The target is a PAS domain S-box protein.

Target sequence: MLELAVVMNAQGVVEEWTPPAVEFFGFSAEEAVGKSLGDLIVPEALRPYHDMGFKRYVQTRQAHCVGFVVEIEALHKDGRLVPIEMKILPTEASEDLLFQAHIRRLTPES

Starting nanobody, numbered sequentially along the chain: QVQLVESGGGLVQVGGSLRLSCVVSGSDFRFERVGWYRQAPGKRREMVADISSGGKANYAGSVKGRFTISRDNAKKTSYLQMNNVKPEDTGVYYCRLGVLSPYWGQGTQVTVSS

Backbone model:
Amino acid sequence: MLELAVVMNAQGVVEEWTPPAVEFFGFSAEEAVGKSLGDLIVPEALRPYHDMGFKRYVQTRQAHCVGFVVEIEALHKDGRLVPIEMKILPTEASEDLLFQAHIRRLTPES
Amino acid sequence: QVQLVESGGGLVQVGGSLRLSCVVSGSDFRFERVGWYRQAPGKRREMVADISSGGKANYAGSVKGRFTISRDNAKKTSYLQMNNVKPEDTGVYYCRLGVLSPYWGQGTQVTVSS
């Protein structure tokens, strides 16, 4: 599995956590839904920067028209670091402002 | 394998009330957004209400204050309470489960008569 998707709200709180995400990160849907995505998969020292960047993205007009891409070393539930690209896109599935986070593993040659 | 079965539709007089149910099987219902949509003849399917996994509800402006969406995770069921119904509420009501790859029910007819 080279790419997976999850859903989060404007505060970065997970709303949908797919079976591929369970396999990739080790967290079950019960553990992930209702939690901040940053709290789950961003190392603690980097959380303020990641949270600020996402918050700024959400507050700009670009949140409705364009994606937001970050590259981070994400945390697996077992504590290992996995380099990922995360592409965040708005979704029109609800009157709530929701976002799809598309995640893929990075390799040295990608 | 995921199935959504709507029920509770029927004929209702203007100003009356009706409660729709959506029973879900084959899914871990607790962790997915549930929505109710409707389609009148000759019109596009439109959102009526949805409710997040955490219980936050949203409503289309045309039904706000009259309709209430709820969920019972133990029964894997969502309810749409329709109060003070109007002729424009007539249509087939569909349940939707999930955001990324949604599942839909077959629908239940609601007809508002004068």
């Amino acid at each position: 599995m080279l790419e997976l998707a999850v859903v989060m709200n404007a505060q970065g709180v997970v709303e949908e956590w797919t079976p591929p995400a369970v396999e990739f990160f080790g967290f079950s849907a019960e553990e992930a839904v209702g939690k901040s995505l940053g709290d789950l998969i961003v190392p603690e020292a980097l959380r303020p920067y990641h949270d600020m960047g996402f918050k700024r993205y959400v507050q700009t007009r670009q949140a409705h028209c364009v994606g937001f891409v970050v590259e981070i070393e994400a945390l697996h539930k077992d504590g290992r670091l996995v380099p990922i690209e995360m592409k965040i896109l708005p979704t029109e599935a609800s009157e709530d402002l929701l976002f799809q986070a598309h995640i893929r593993r990075l390799t040295p040659e990608s | 394998q995921v199935q959504l079965v709507e029920s509770g539709g029927g004929l209702v007089q203007v100003g009356g009330s009706l409660r729709l149910s959506c029973v879900v099987s084959g899914s871990d219902f607790r962790f997915e957004r549930v929505g109710w949509y409707r389609q009148a003849p000759g019109k596009r399917r439109e959102m009526v209400a949805d409710i997040s996994s955490g219980g936050k509800a949203n409503y289309a402006g045309s039904v706000k204050g009259r309709f209430t969406i709820s969920r019972d995770n133990a029964k894997k069921t969502s309810y749409l309470q329709m109060n003070n119904v109007k002729p424009e509420d007539t249509g087939v009501y569909y349940c939707r489960l999930g955001v990324l790859s949604p599942y839909w029910g077959q629908g239940t007819q609601v007809t508002v008569s004068s």

All structures and outcomes here are computed, so real binding may differ.

Q: The first variant combines E32K in CDR1 with Y59R in CDR2. The binder's E32 has no stable target contact, and its Y59 only grazes target E95. What happens?

A: Computed binding goes up, and both substitutions are carried forward. K32 brushes target E16, while R59 makes no lasting contact. Added positive charge may suit this acidic surface, though neither substitution is tested alone.

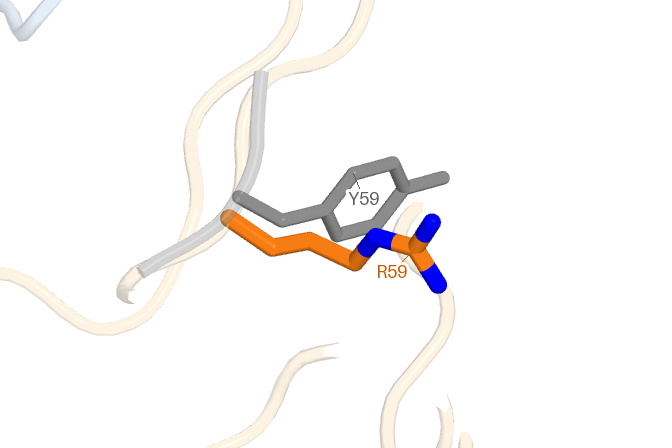
Y59R, with no target residue near enough to draw; close-ups show old side chains in gray, new ones in orange and target residues in blue. In every panel, a dashed line is a polar contact in that particular model; the discussion ignores those that don't recur across predictions.

Q: The binder's R33 in CDR1 forms salt bridges with target E15 and D96 and contacts S94 and L98, while its G98 in CDR3 grazes target E16. What do R33W and G98Y do?

A: The variant is expected to be a much weaker binder than the running best. No reliable pose emerges. Tryptophan cannot replace the salt bridges, and tyrosine may crowd the space glycine leaves.

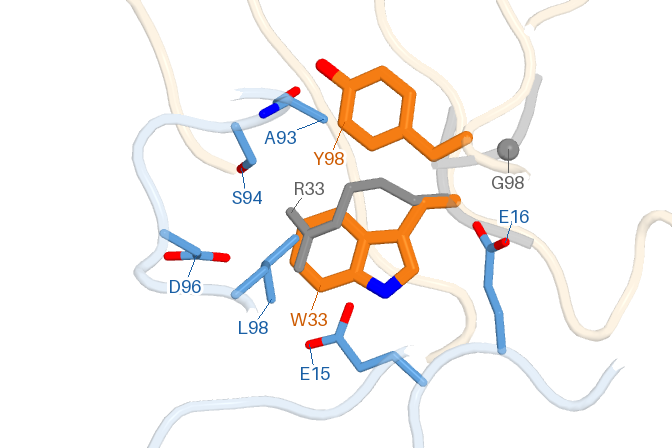
R33W and G98Y laid onto the earlier pose, near target E15, E16 and D96.

Q: The binder's K32 brushes target E16, its K56 in CDR2 forms a salt bridge with target D96, and its A57 has no stable contact. How do K32E, K56R and A57T fare?

A: They underperform badly in silico. R56 keeps the salt bridge, and neither E32 nor T57 engages the target. The contacts explain little, although restoring a negative charge near target E16 may contribute.

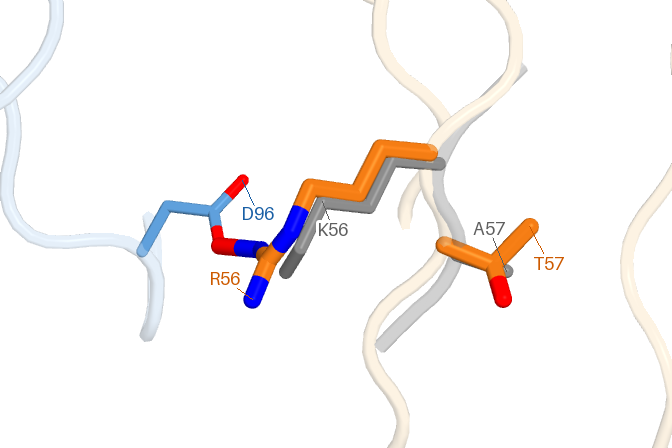
K56R and A57T, with target D96.

Q: The binder's F31 in CDR1 rests on target A29, E30 and V33. Its D50 in CDR2 hydrogen-bonds to target S94 near the like-charged D96, and its G98 grazes target E16. What follows from F31H, D50E and G98A?

A: The set is predicted to boost binding and joins the running best. H31 keeps the same neighbours, and A98 still only grazes target E16. E50 remains near target D96 and bonded to S94, but now also packs against S94 and hydrogen-bonds to the E95 backbone. Its longer reach is a plausible, unisolated source of the gain.

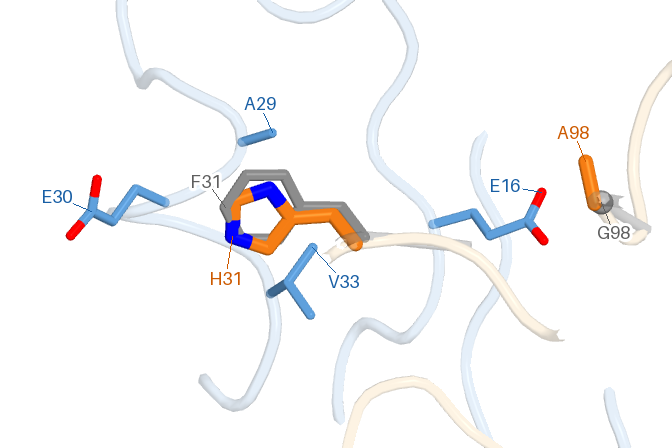
F31H and G98A, with target E16, A29, E30 and V33.

Q: The binder's S53 in CDR2 skims target E15 and V33. Its L100 in CDR3 lies against target A5, V6, V7 and Q100, with a backbone hydrogen bond to E16. What about S53Y and L100Y?

A: The pair is expected to enhance affinity, and both are kept. Y53 covers target E15, V33 and G34. Y100 retains the backbone bond, lies against target L2, E3, A5, T18 and H102, and hydrogen-bonds to the E3 backbone. The binder's R33 also gains a backbone bond to target E16. Both rings probably help by covering surface that the smaller residues cannot reach.

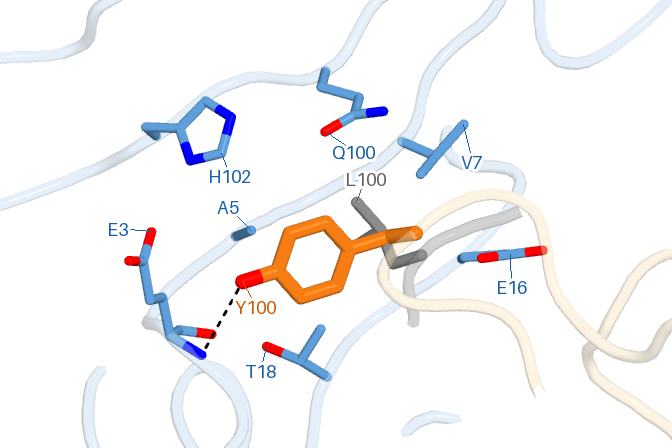
L100Y among target E3, A5, E16, T18 and H102.

Q: In CDR2, the binder's K56 pairs with target D96, and its N58 touches E95 and hydrogen-bonds to D96. Its S101 in CDR3 grazes target L2. How do K56R, N58H and S101L compare?

A: Computed binding goes down sharply. R56 and L101 find no stable partner, and H58 touches target E95 and D96 without the hydrogen bond. The binder's Y100 also loses target L2 and E3. Arginine holds the salt bridge in the earlier K56R variant, so its loss here may depend on the accompanying changes.

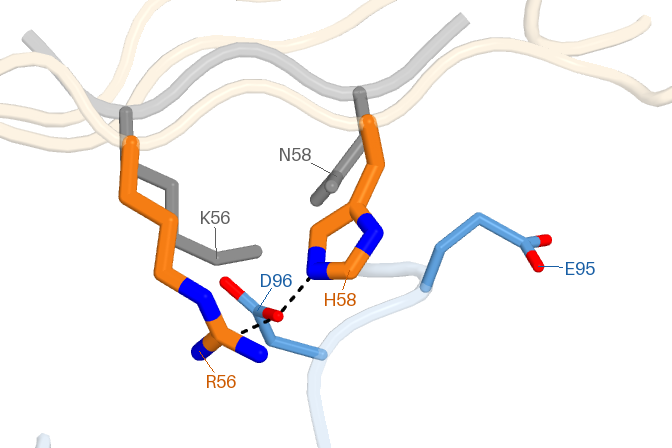
N58H and K56R beside target E95 and D96.

Q: The binder's S52 in CDR2 skims target E15, and its V99 in CDR3 sits against target V7 and E16, with a backbone bond to E16. What is the effect of S52M and V99I?

A: They are predicted to diminish binding. M52 still only skims target E15, while I99 keeps valine's contacts and adds target A93 and L98. However, the binder's R33 loses its backbone bond to target E16, and its Y100 slips off target E3. Extra bulk may displace neighbouring contacts.

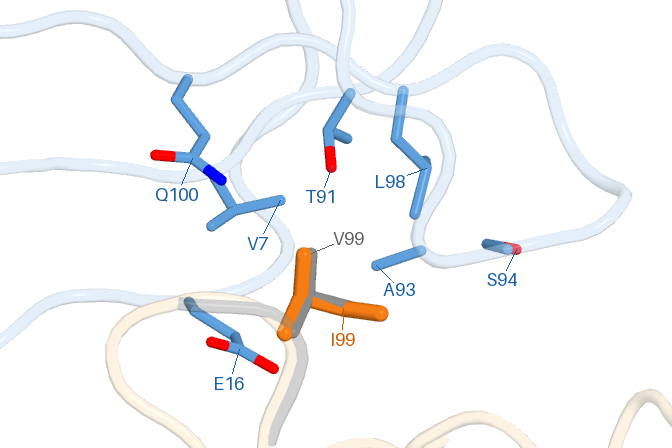
V99I with target V7, E16, A93 and L98.

Q: Starting again from the binder's S52, beside target E15, and V99, against target V7 and E16, what do S52I and V99L do?

A: This variant is expected to be a far weaker binder. I52 has no stable contact, and L99 touches the same residues as I99. The binder's R33 again loses its backbone bond, and its Y53 leaves target E15 and G34. Small residues seem to fit better here, though the two positions change together both times.

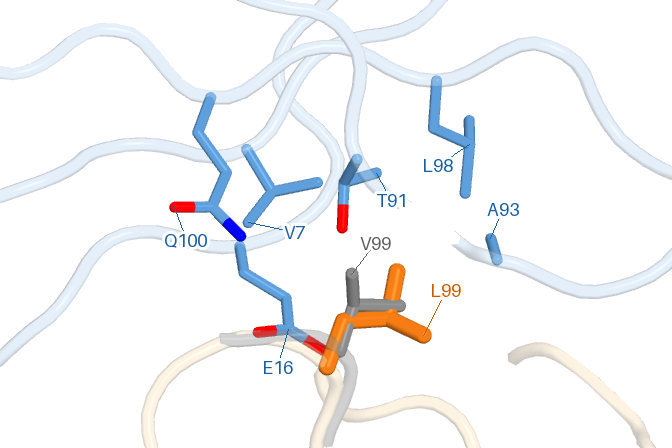
V99L with target V7, E16, A93 and L98.

Q: The binder's Y53 covers target E15, V33 and G34, and its K56 pairs with target D96. What comes of Y53D and K56A?

A: The pair is expected to reduce affinity greatly. Neither new residue holds on to the target. Losing both a packing ring and a salt bridge is the likely cause, and aspartate may also be repelled by target E15.

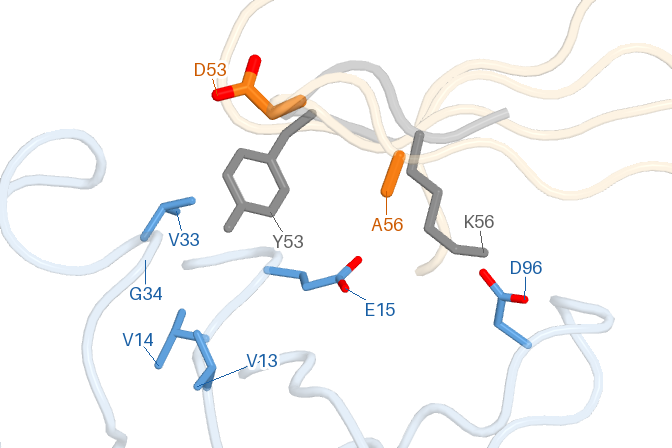
Y53D and K56A, with target E15, V33, G34 and D96.

Q: In the running best, H31 rests on target A29, E30 and V33 and hydrogen-bonds to E30. The binder's Y53 covers target E15, V33 and G34, and its Y103 in CDR3 grazes target L2. How do H31L, Y53L and Y103M fare?

A: The variant underperforms in silico. L31 keeps target A29 and V33 but loses E30, L53 only skims target E15 and V33, and M103 makes no stable contact. Leucine offers neither histidine's polar atoms nor tyrosine's broad face, which may explain the decline.

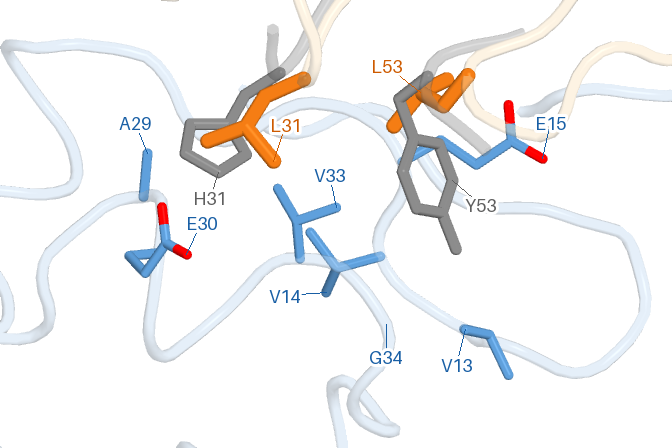
H31L and Y53L, with target E15, A29, E30, V33 and G34.

Q: The binder's Y53 lies over target E15, V33 and G34, while its Y100 spans target L2, E3, A5, T18 and H102 and bonds to the E3 backbone. What happens with Y53F and Y100W?

A: Computed binding drops steeply, and no trustworthy pose is found. Both tyrosine hydroxyls are gone, and tryptophan may be too wide for its site. Their separate effects are unknown.

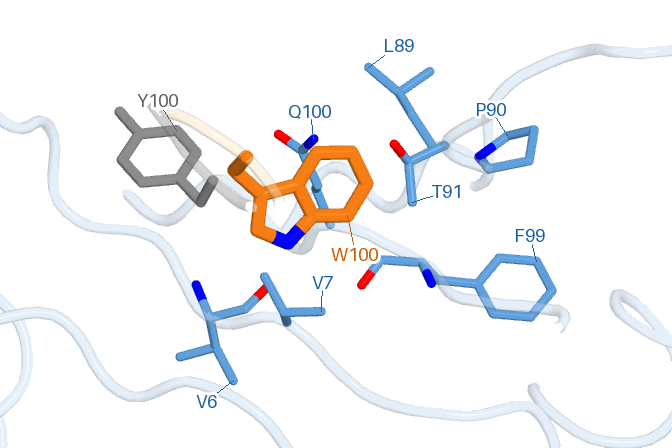
Y100W laid onto the earlier pose, near target V6, V7, T91 and Q100.

Q: The binder's D28 in CDR1 grazes target A29, its E50 hydrogen-bonds to target S94 and the E95 backbone, and its K56 pairs with target D96. What do D28V, E50I and K56N bring?

A: They are predicted to diminish binding severely, leaving the pose uncertain. Isoleucine's side chain cannot hydrogen-bond and asparagine has no charge, so the hold on the target's S94 to D96 loop probably suffers.

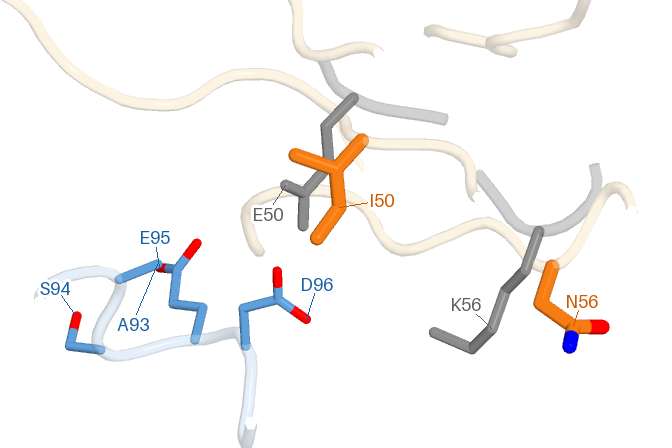
E50I and K56N by target S94, E95 and D96.

Q: The binder's S52 skims target E15, next to its Y53 on target E15, V33 and G34. How do S52E and Y53T compare with the running best?

A: A much weaker binder is expected. E52 lies near the like charges of target E15 and D96, and T53 touches only target V33. The binder's K56 also loses its salt bridge. Repulsion and reduced packing plausibly combine.

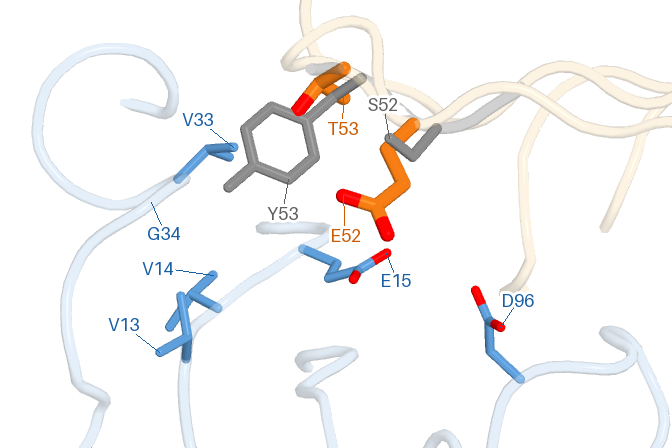
Y53T and S52E, with target E15, V33, G34 and D96.

Q: The binder's A98 grazes target E16, and its Y100 hydrogen-bonds to both E16 and the E3 backbone of the target. What follows from A98R and Y100F?

A: The variant underperforms by a wide margin in silico. R98 forms no salt bridge with target E16, and F100 shifts to target L4 and Q100, losing both hydrogen bonds. The missing hydroxyl may have anchored the ring, though arginine's bulk could also disturb the loop.

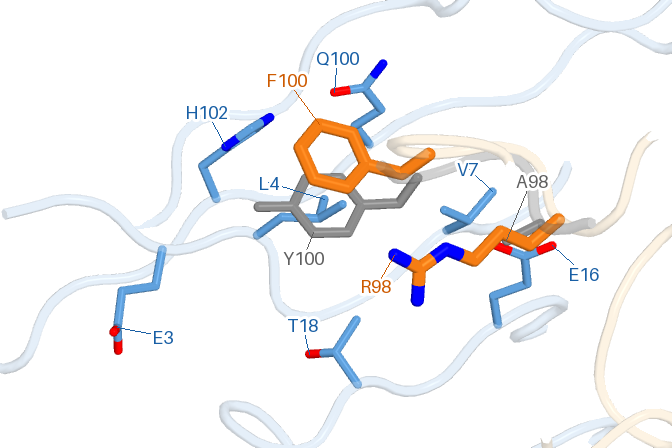
Y100F and A98R, with target E3, L4, E16 and Q100.

Q: The binder's A98 and Y103 lightly touch target E16 and L2, respectively. What is the effect of A98S and Y103R?

A: They are expected to reduce affinity. S98 gains a hydrogen bond to target E16, but R103 has no stable partner. The binder's R33 loses its backbone bond to target E16, and its N58 and R96 lose packing against target E95 and A93. The new bond apparently does not offset these losses.

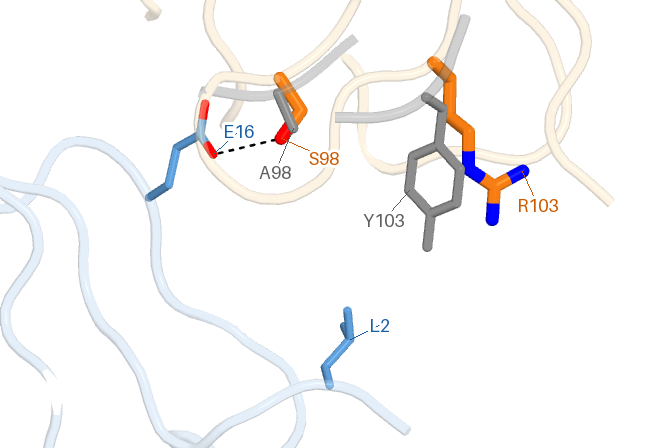
A98S and Y103R, with target L2 and E16.

Q: The binder's R33 forms salt bridges with target E15 and D96, bonds through its backbone to E16 and touches L98. Its A98 grazes target E16. How do R33Y and A98M fare?

A: Computed binding goes down heavily, with no dependable pose. As with R33W and G98Y, an aromatic replaces the arginine while binder position 98 grows, so lost charge pairing, crowding or both could be responsible.

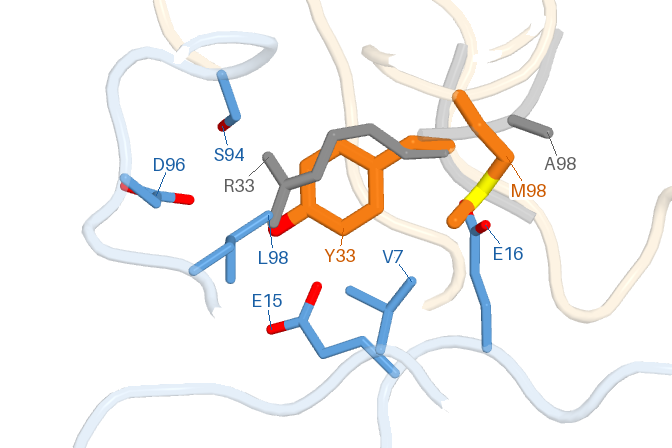
R33Y and A98M laid onto the earlier pose, near target E15, E16 and D96.

The best design overall carries F31H, E32K, D50E, S53Y, Y59R, G98A and L100Y. It is predicted to bind far more strongly than the start, with a confidently modelled interface.

Final sequence: QVQLVESGGGLVQVGGSLRLSCVVSGSDFRHKRVGWYRQAPGKRREMVAEISYGGKANRAGSVKGRFTISRDNAKKTSYLQMNNVKPEDTGVYYCRLAVYSPYWGQGTQVTVSS

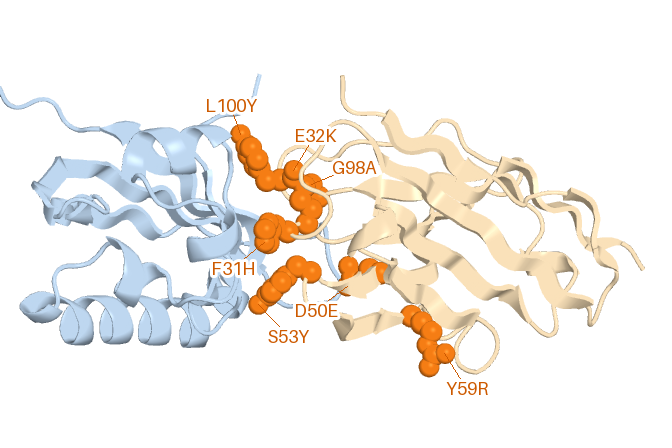
The final complex, with the target pale blue, the binder pale orange and side chains that differ from the start as orange spheres.

The predictions favor a binder that meets this acidic surface with well-placed positive charges: R33 between target E15 and D96, and K56 against D96. The target's A93 to D96 loop also takes hydrogen bonds from the binder's E50, N58 and R96, and packing from framework M47. Around these, the predictions favor a polar ring at binder position 31 beside target E30, and tyrosine at binder position 53 over target E15, V33 and G34. In CDR3, they favor a compact V99 against target V7 and a Y100 reaching the target's E3 backbone, with both main chains bonded to target E16.

Although substitutions are only tested in groups, the predictions argue against removing the salt bridges, adding acids at binder positions 52 or 53, enlarging its S52, A98 or V99, or replacing its Y53 or Y100, even with other aromatics.